Researcher: The target is an ABM domain-containing protein from a Chloroflexota bacterium, possibly a single domain of it: MYLVVRSFEQSDPRFGNEGFRRVRDDLLPILSGIDGFVSYYSAYHRSRGTVTSVSVYETKEAAEESNRLNVDWGAKNLAIMGTVHPTTWAGEVLVAVEGLP

The starting design is a 92-residue minibinder: SEEERARREFEAAIRRLRRILRERPDLSPAARAMIEALIAFLRRSIREGRFDFVVYLFETEDGLVVLVRSKDRPSAFSIVANGVALVDFFDD

Folding the sequences together gives this model.
């Protein structure tokens, strides 16, 4: 099981809502179509101007495909709104705990 | 019960984390401290009867990363990489 965390900063906080909406509404369907997609979660820090996304995949190959798609999509859809310096952490899950629903 | 299952899962996670500390003596001091802090967090959660967290420890090219997410407050999560907090929504 592989996990990918991406963090994006917005240079103008007013565009943070639109960036978050585009990630949720436009990018997520693309990522969910990847063979081995498991789950997705994102949040927007209004005070920091940061959008963070977390996605989970069954295989390393699926996570790598996610990264390629995300980079291409982000360049077209987020950079124009002043999104800068996406940071990515990706790797194998060593410990996972799901709590109560 | 669901709480008993969740308690066992949290306890199993602590055992796995302790095994990582024993098996990886070459971890940096910051990475070790991060895992020990995660163990302390899980032990506190068990003690308080709170099991509404999702926890991941994962290994990247740049080191170990911990993610903790609250299910009770969906916008509350924390990401720590090699002992440095990258994102923290748990502020009061």

How does it sit?

Modeller: Its first strand pairs with the target's C-terminal stretch, making backbone hydrogen bonds between target E92 and L100. The binder's first helix covers target L94, V95, V97 and L100, while its sheet meets a largely hydrophobic face that includes target L3, Y41, V54 and W89. These structures and every effect on binding are computed, not measured, and reflect how a structure prediction model judges the interface.

Researcher: Taking that as the working design, what does L17R do?

Modeller: It is computed to be unfavorable. In the first helix, arginine rests against target V95 as leucine does, but binder L57 loses its packing with target L94, and binder F77 with target Y41. A charge may be poorly suited to this nonpolar spot.

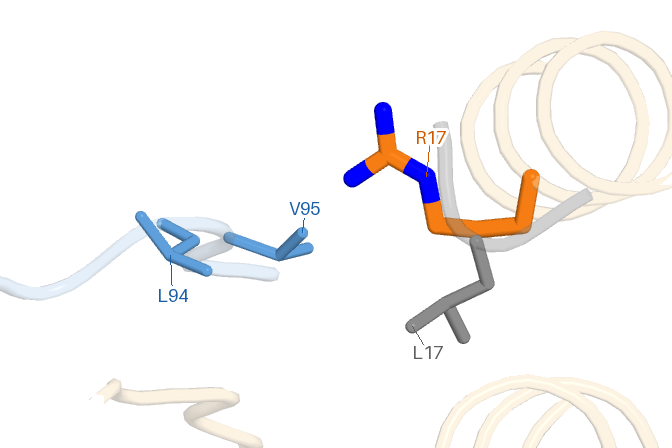
L17R near target L94 and V95, with the old side chain gray, the new one orange and target residues blue. Only one of the repeated predictions is pictured each time, with dashes for its possible hydrogen bonds; the text counts only contacts that most of the models share.

Researcher: What about E9K/V55L/F58Y?

Modeller: This mutant scores below the working design. In the helix, K9 only grazes target V97, which E9 lies against. On the pairing strand, L55 adds packing with that valine, while the more polar Y58 loses target V5. No single edit can be blamed.

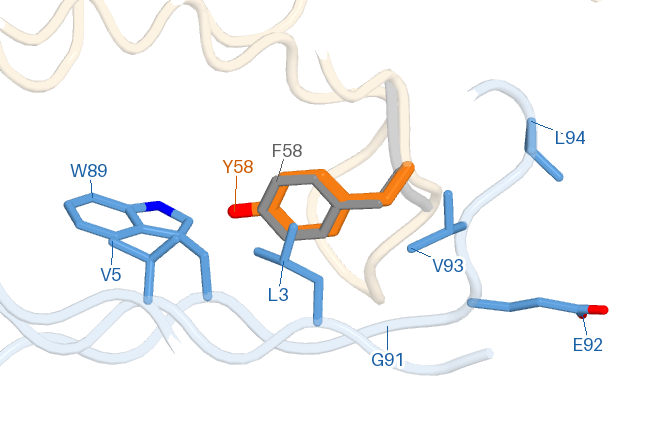
F58Y with target L3, V5, W89 and V93.

Researcher: And V55A/Y56W/L57Y, all on the pairing strand?

Modeller: The modelled interaction gets far weaker, and the binder can no longer be placed reliably. The original residues hydrogen-bond to the backbone of target L94, V95 and V97, with binder Y56 also reaching target L3. Two bulkier side chains may crowd that pairing, but there are no dependable new contacts to check.

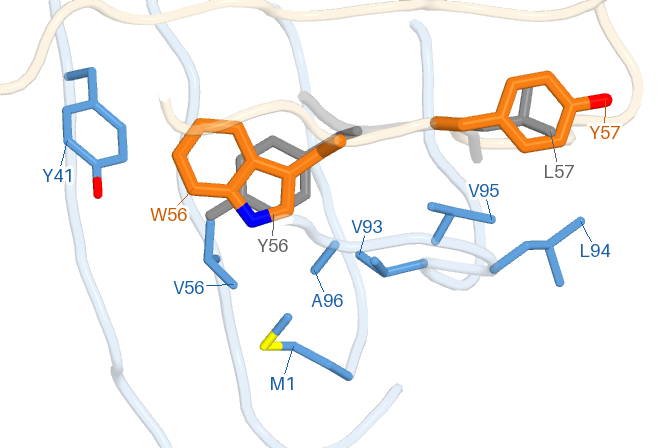
Y56W/L57Y with target Y41, V56 and V93 through A96.

Researcher: How does V54T fare?

Modeller: It scores about level and is not kept. Binder V54, on the same strand, leans on target E98, whereas threonine only brushes target V97 and E98. The similar shape may be why a hydroxyl is tolerated.

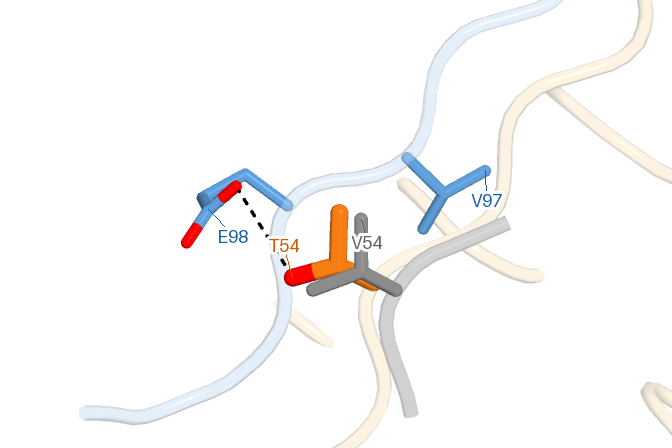
V54T beside target V97 and E98.

Researcher: What about T60E, at that strand's end?

Modeller: It is computed to be neutral. Threonine sits against target W89 and A90, while glutamate merely skims target A90 and G91. The threonine's packing seems dispensable, though it stays in the working design.

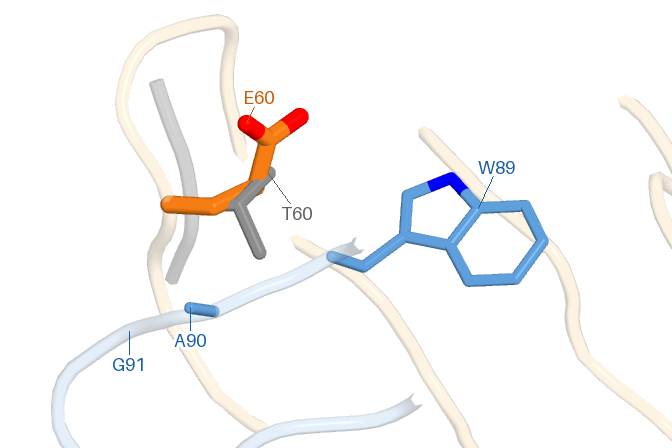
T60E beside target W89, A90 and G91.

Researcher: What happens with L17P?

Modeller: The modelled interaction gets stronger, and this mutant becomes the working design. Proline contacts target V95 just as leucine does, and binder F89 loses target A43, so the contacts leave the gain unexplained. Proline lacks a backbone amide hydrogen and often bends a helix, which might change how this one settles over the target's edge.

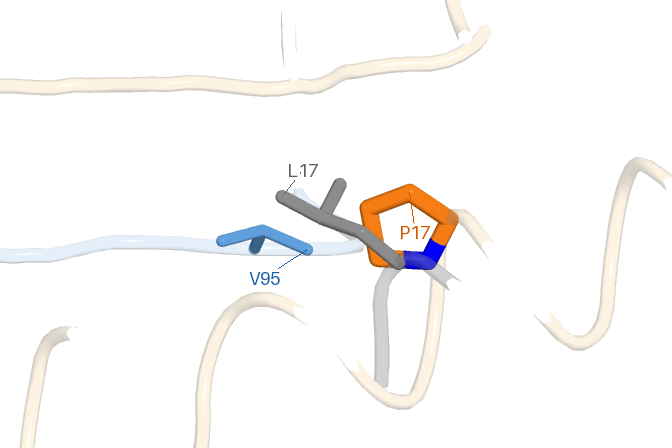
L17P beside target V95.

Researcher: With P17 in place, what does E59G do?

Modeller: It scores far below the working design. Glycine preserves the pairing strand's backbone hydrogen bond to target E92. Elsewhere, binder R16 shifts its packing from target V95 to L94, and binder F77 loses target T52. Glycine's flexibility could loosen the strand, but these small shifts hardly explain so large a drop.

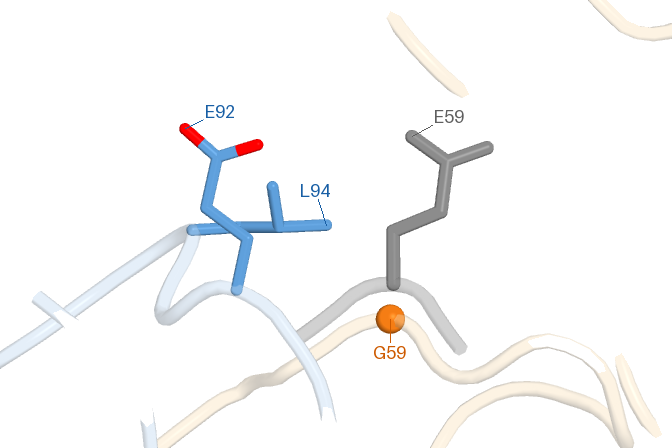
E59G with target E92 and L94.

Researcher: And A81L, on the third strand?

Modeller: The modelled interaction is essentially unchanged, so alanine stays. Both side chains make only glancing contact with target W89, so the extra hydrophobic bulk apparently finds little to cover.

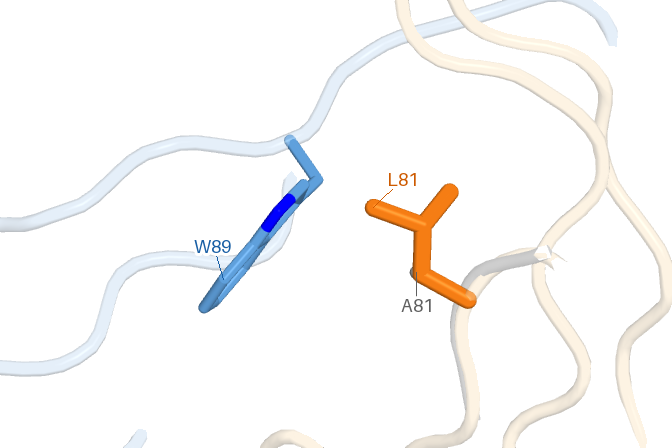
A81L near target W89.

Researcher: How about E3R/R16K/L57Q?

Modeller: It is computed to be strongly unfavorable, with no trustworthy bound arrangement. In the working design, binder E3 hardly reaches target L100, but R16 hydrogen-bonds to the backbone of target L94 and lies against V95. Binder L57 pairs with and packs against both of those residues. A polar glutamine there is a plausible cause, although the helix edits may contribute.

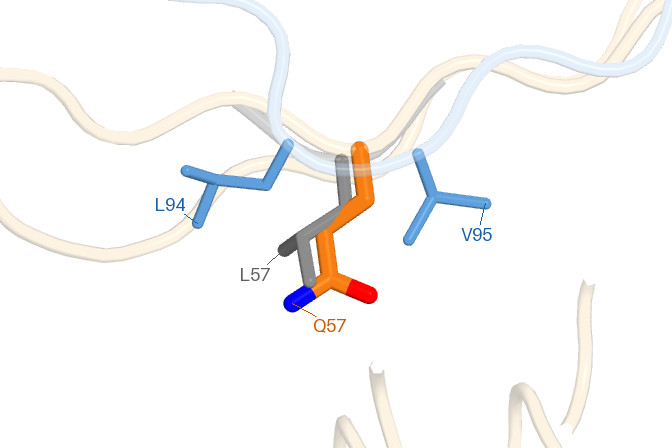
L57Q with target L94 and V95.

Researcher: What does K71R do?

Modeller: It scores about the same, and lysine is retained. Either residue in this binder loop forms a salt bridge with target E98 and touches P101. Arginine hydrogen-bonds to the backbone of target E98 instead of L100. The shared positive charge may make them interchangeable.

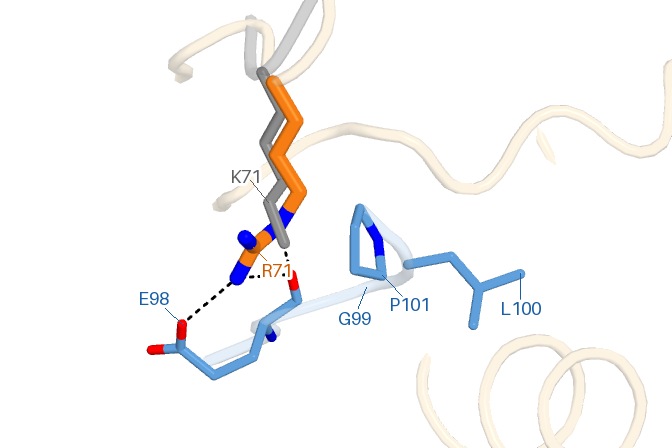
K71R with target E98, G99, L100 and P101.

Researcher: And P17R/D52G/L57M?

Modeller: The modelled interaction gets weaker. Binder R17 still meets target V95, loop position 52 remains marginal to target L100, and M57 preserves leucine's contacts with target L94 and V95. Binder R16, however, loses target V95. Arginine at 17 is a suspect, given L17R, but it is not isolated here.

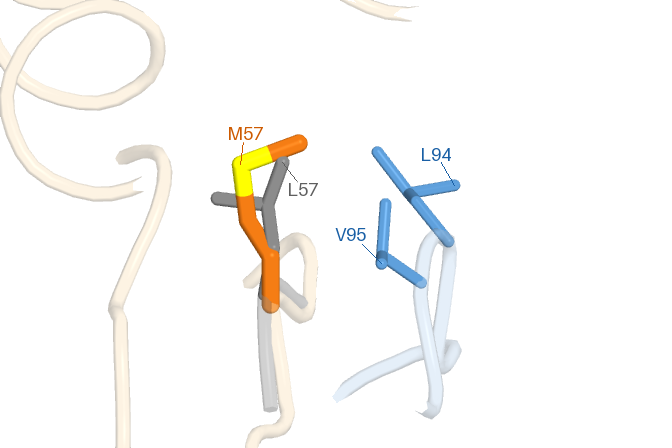
L57M with target L94 and V95.

Researcher: What about E9P/L67F/F89L?

Modeller: Together they are computed to be neutral and are not carried forward. Binder position 9 stays peripheral to target V97. On the second strand, F67 keeps target V54 and adds Y41, while loop residue L89 keeps target H45 but loses R48. Gains and losses may cancel.

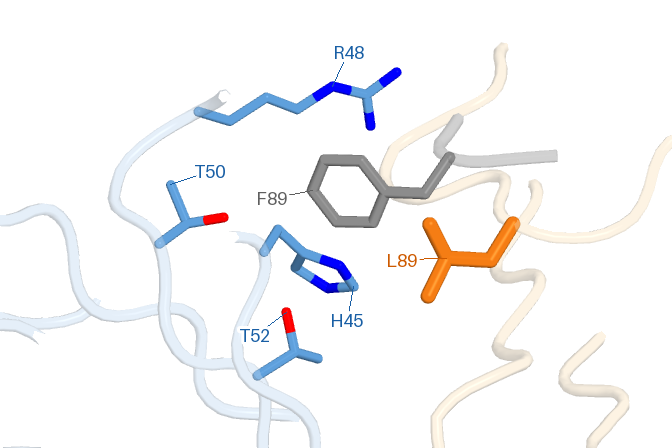
F89L with target H45, R48, T50 and T52.

Researcher: How does F58H/L86W/D88E come out?

Modeller: It scores below the working design. Binder H58 hydrogen-bonds to the backbone of target W89 but gives up packing with that residue and target V5. On the fourth strand, W86 loses leucine's contact with target W89, and E88 only skims target H45 and R48. Binder V65 and I79 now reach target W89, but the salt bridge from binder K71 disappears. The replacements may not make up for the losses, and the edits cannot be separated.

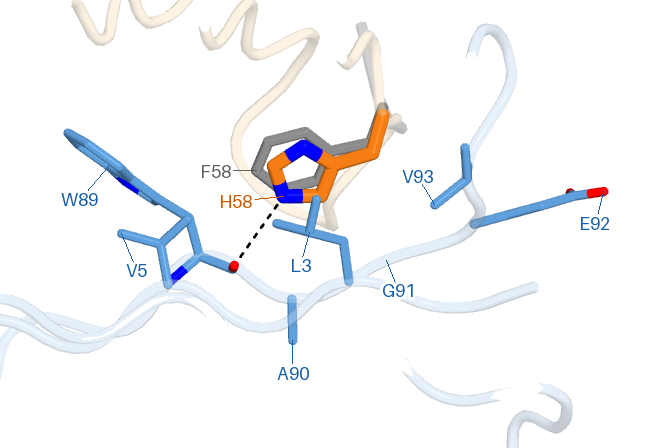
F58H with target L3, V5, W89 and A90.

Researcher: What does E59Y do?

Modeller: It is computed to be very unfavorable. The backbone bond to target E92 persists, and tyrosine even adds packing with target L94, so the contacts do not account for it. Since both glycine and tyrosine fare badly, glutamate's charge or its effect on the binder's own fold may matter.

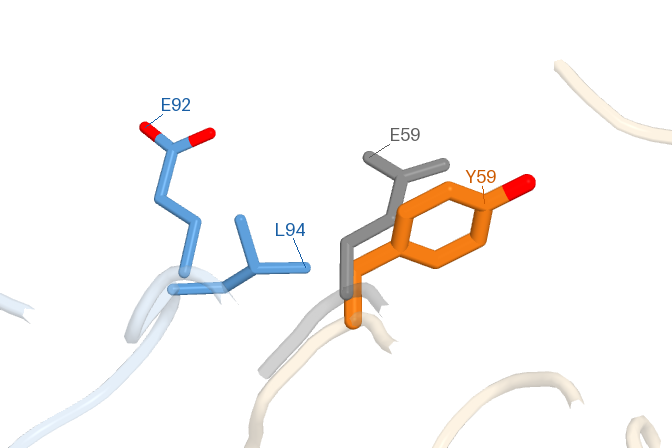
E59Y with target E92 and L94.

Researcher: And F10A/P17L/V55I?

Modeller: This mutant scores below the working design. In the helix, alanine scarcely reaches target V97, which F10 covers, and binder A6 loses target L100. Binder L17 still touches target V95, and I55 keeps the backbone bond to target V97. Removing the ring and undoing the proline could both contribute.

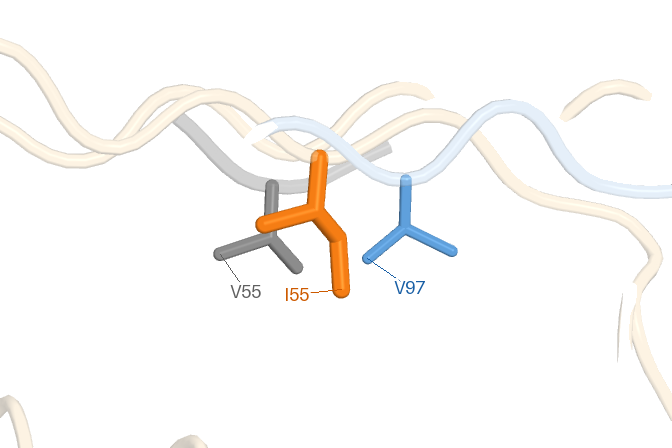
V55I beside target V97.

Researcher: What about F58L alone?

Modeller: The modelled interaction holds about steady, and phenylalanine stays. Leucine keeps target L3 and adds V93, but loses target V5, W89, A90 and G91. That suggests a smaller hydrophobic side chain can serve here without the ring's full reach.

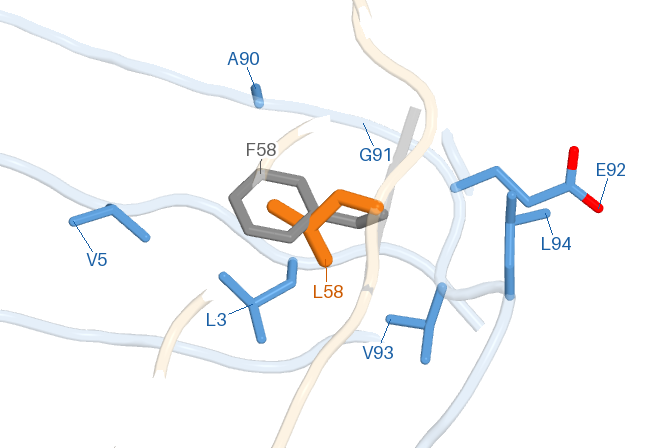
F58L with target L3, V5, A90 and V93.

Researcher: How does F51H/L67D/R69A fare?

Modeller: It scores far below the working design, and the binder's placement becomes uncertain. Before the edits, loop residue F51 pairs with and rests on target L100, while binder L67 and R69 cover target V54 and Y41, respectively. Burying aspartate against valine is probably costly, though any of the edits could matter.

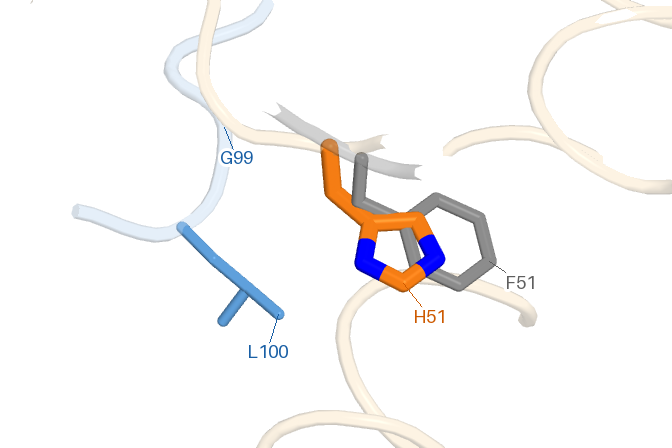
F51H near target G99 and L100, with the mutant laid onto the earlier design's pose.

Researcher: And V54I?

Modeller: It is computed to make little difference, so valine stays. Isoleucine packs with target Y41 in place of E98. Target E98 gains a hydrogen bond from binder Y56 and loses its salt bridge with binder K71, perhaps an even trade.

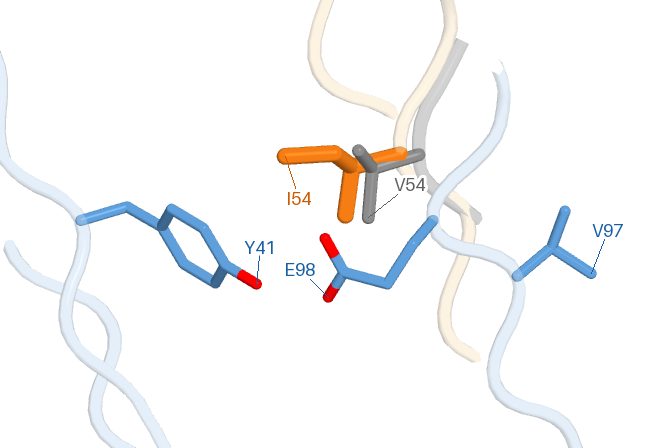
V54I with target Y41, V97 and E98.

Researcher: What does D52S/Y56F/V87L do?

Modeller: It is computed to be favorable and becomes the working design. Loop residue S52 hydrogen-bonds to the backbone of target P101, where aspartate only grazes target L100. Binder F56 keeps target L3 and A96 and adds Y41, V56 and V93, so losing the hydroxyl may let the ring settle into this nonpolar patch. On the fourth strand, L87 reaches target T52, whereas valine has no consistent contact. Binder R69 and S75 also gain hydrogen bonds to target S42 and H45. The credit belongs to the edits as a group.

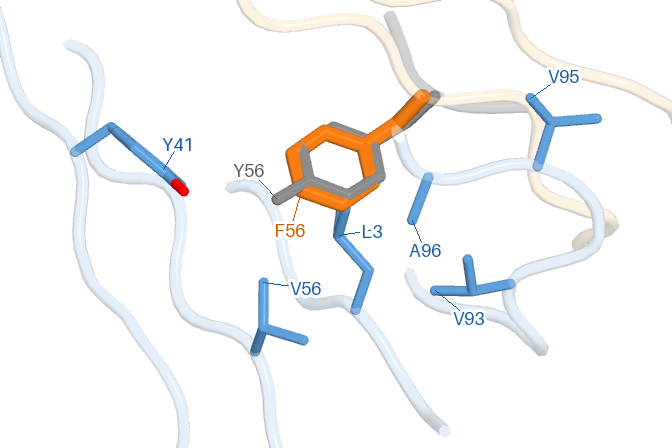
Y56F with target L3, Y41, V56, V93 and A96.

Researcher: Which design is best overall?

Modeller: L17P/D52S/Y56F/V87L, which scores above the start and has a confidently predicted interface: SEEERARREFEAAIRRPRRILRERPDLSPAARAMIEALIAFLRRSIREGRFSFVVFLFETEDGLVVLVRSKDRPSAFSIVANGVALLDFFDD

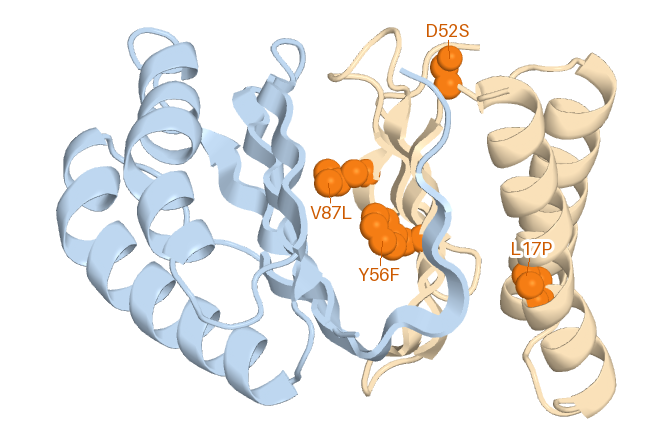
The final complex, with the target pale blue, the binder pale orange and side chains that differ from the start as orange spheres.

Researcher: What does this target want from a binder?

Modeller: The predictions favor backbone pairing with the target's C-terminal stretch through binder positions 51, 53, 55, 57 and 59, supported by hydrophobic side chains. That means binder F56 in the patch around target L3 and Y41, L57 against target L94 and V95, and phenylalanine or leucine at 58. Binder L67, F77 and L86 cover more of the target's sheet, and S52 and L87 are favored in combination with F56. In the helix, F10 covers target V97, and proline is preferred at 17 beside target V95. Glutamate is favored at binder 59, while lysine or arginine at 71 suits target E98.

Binder positions 54, 60 and 81 tolerate the edits tried without a computed gain. The predictions argue against arginine at 17 and glycine or tyrosine at 59. Less certainly, because the evidence comes from combined edits, they also discourage enlarging 56 and 57 together, or putting polar or charged residues at 57 and 67.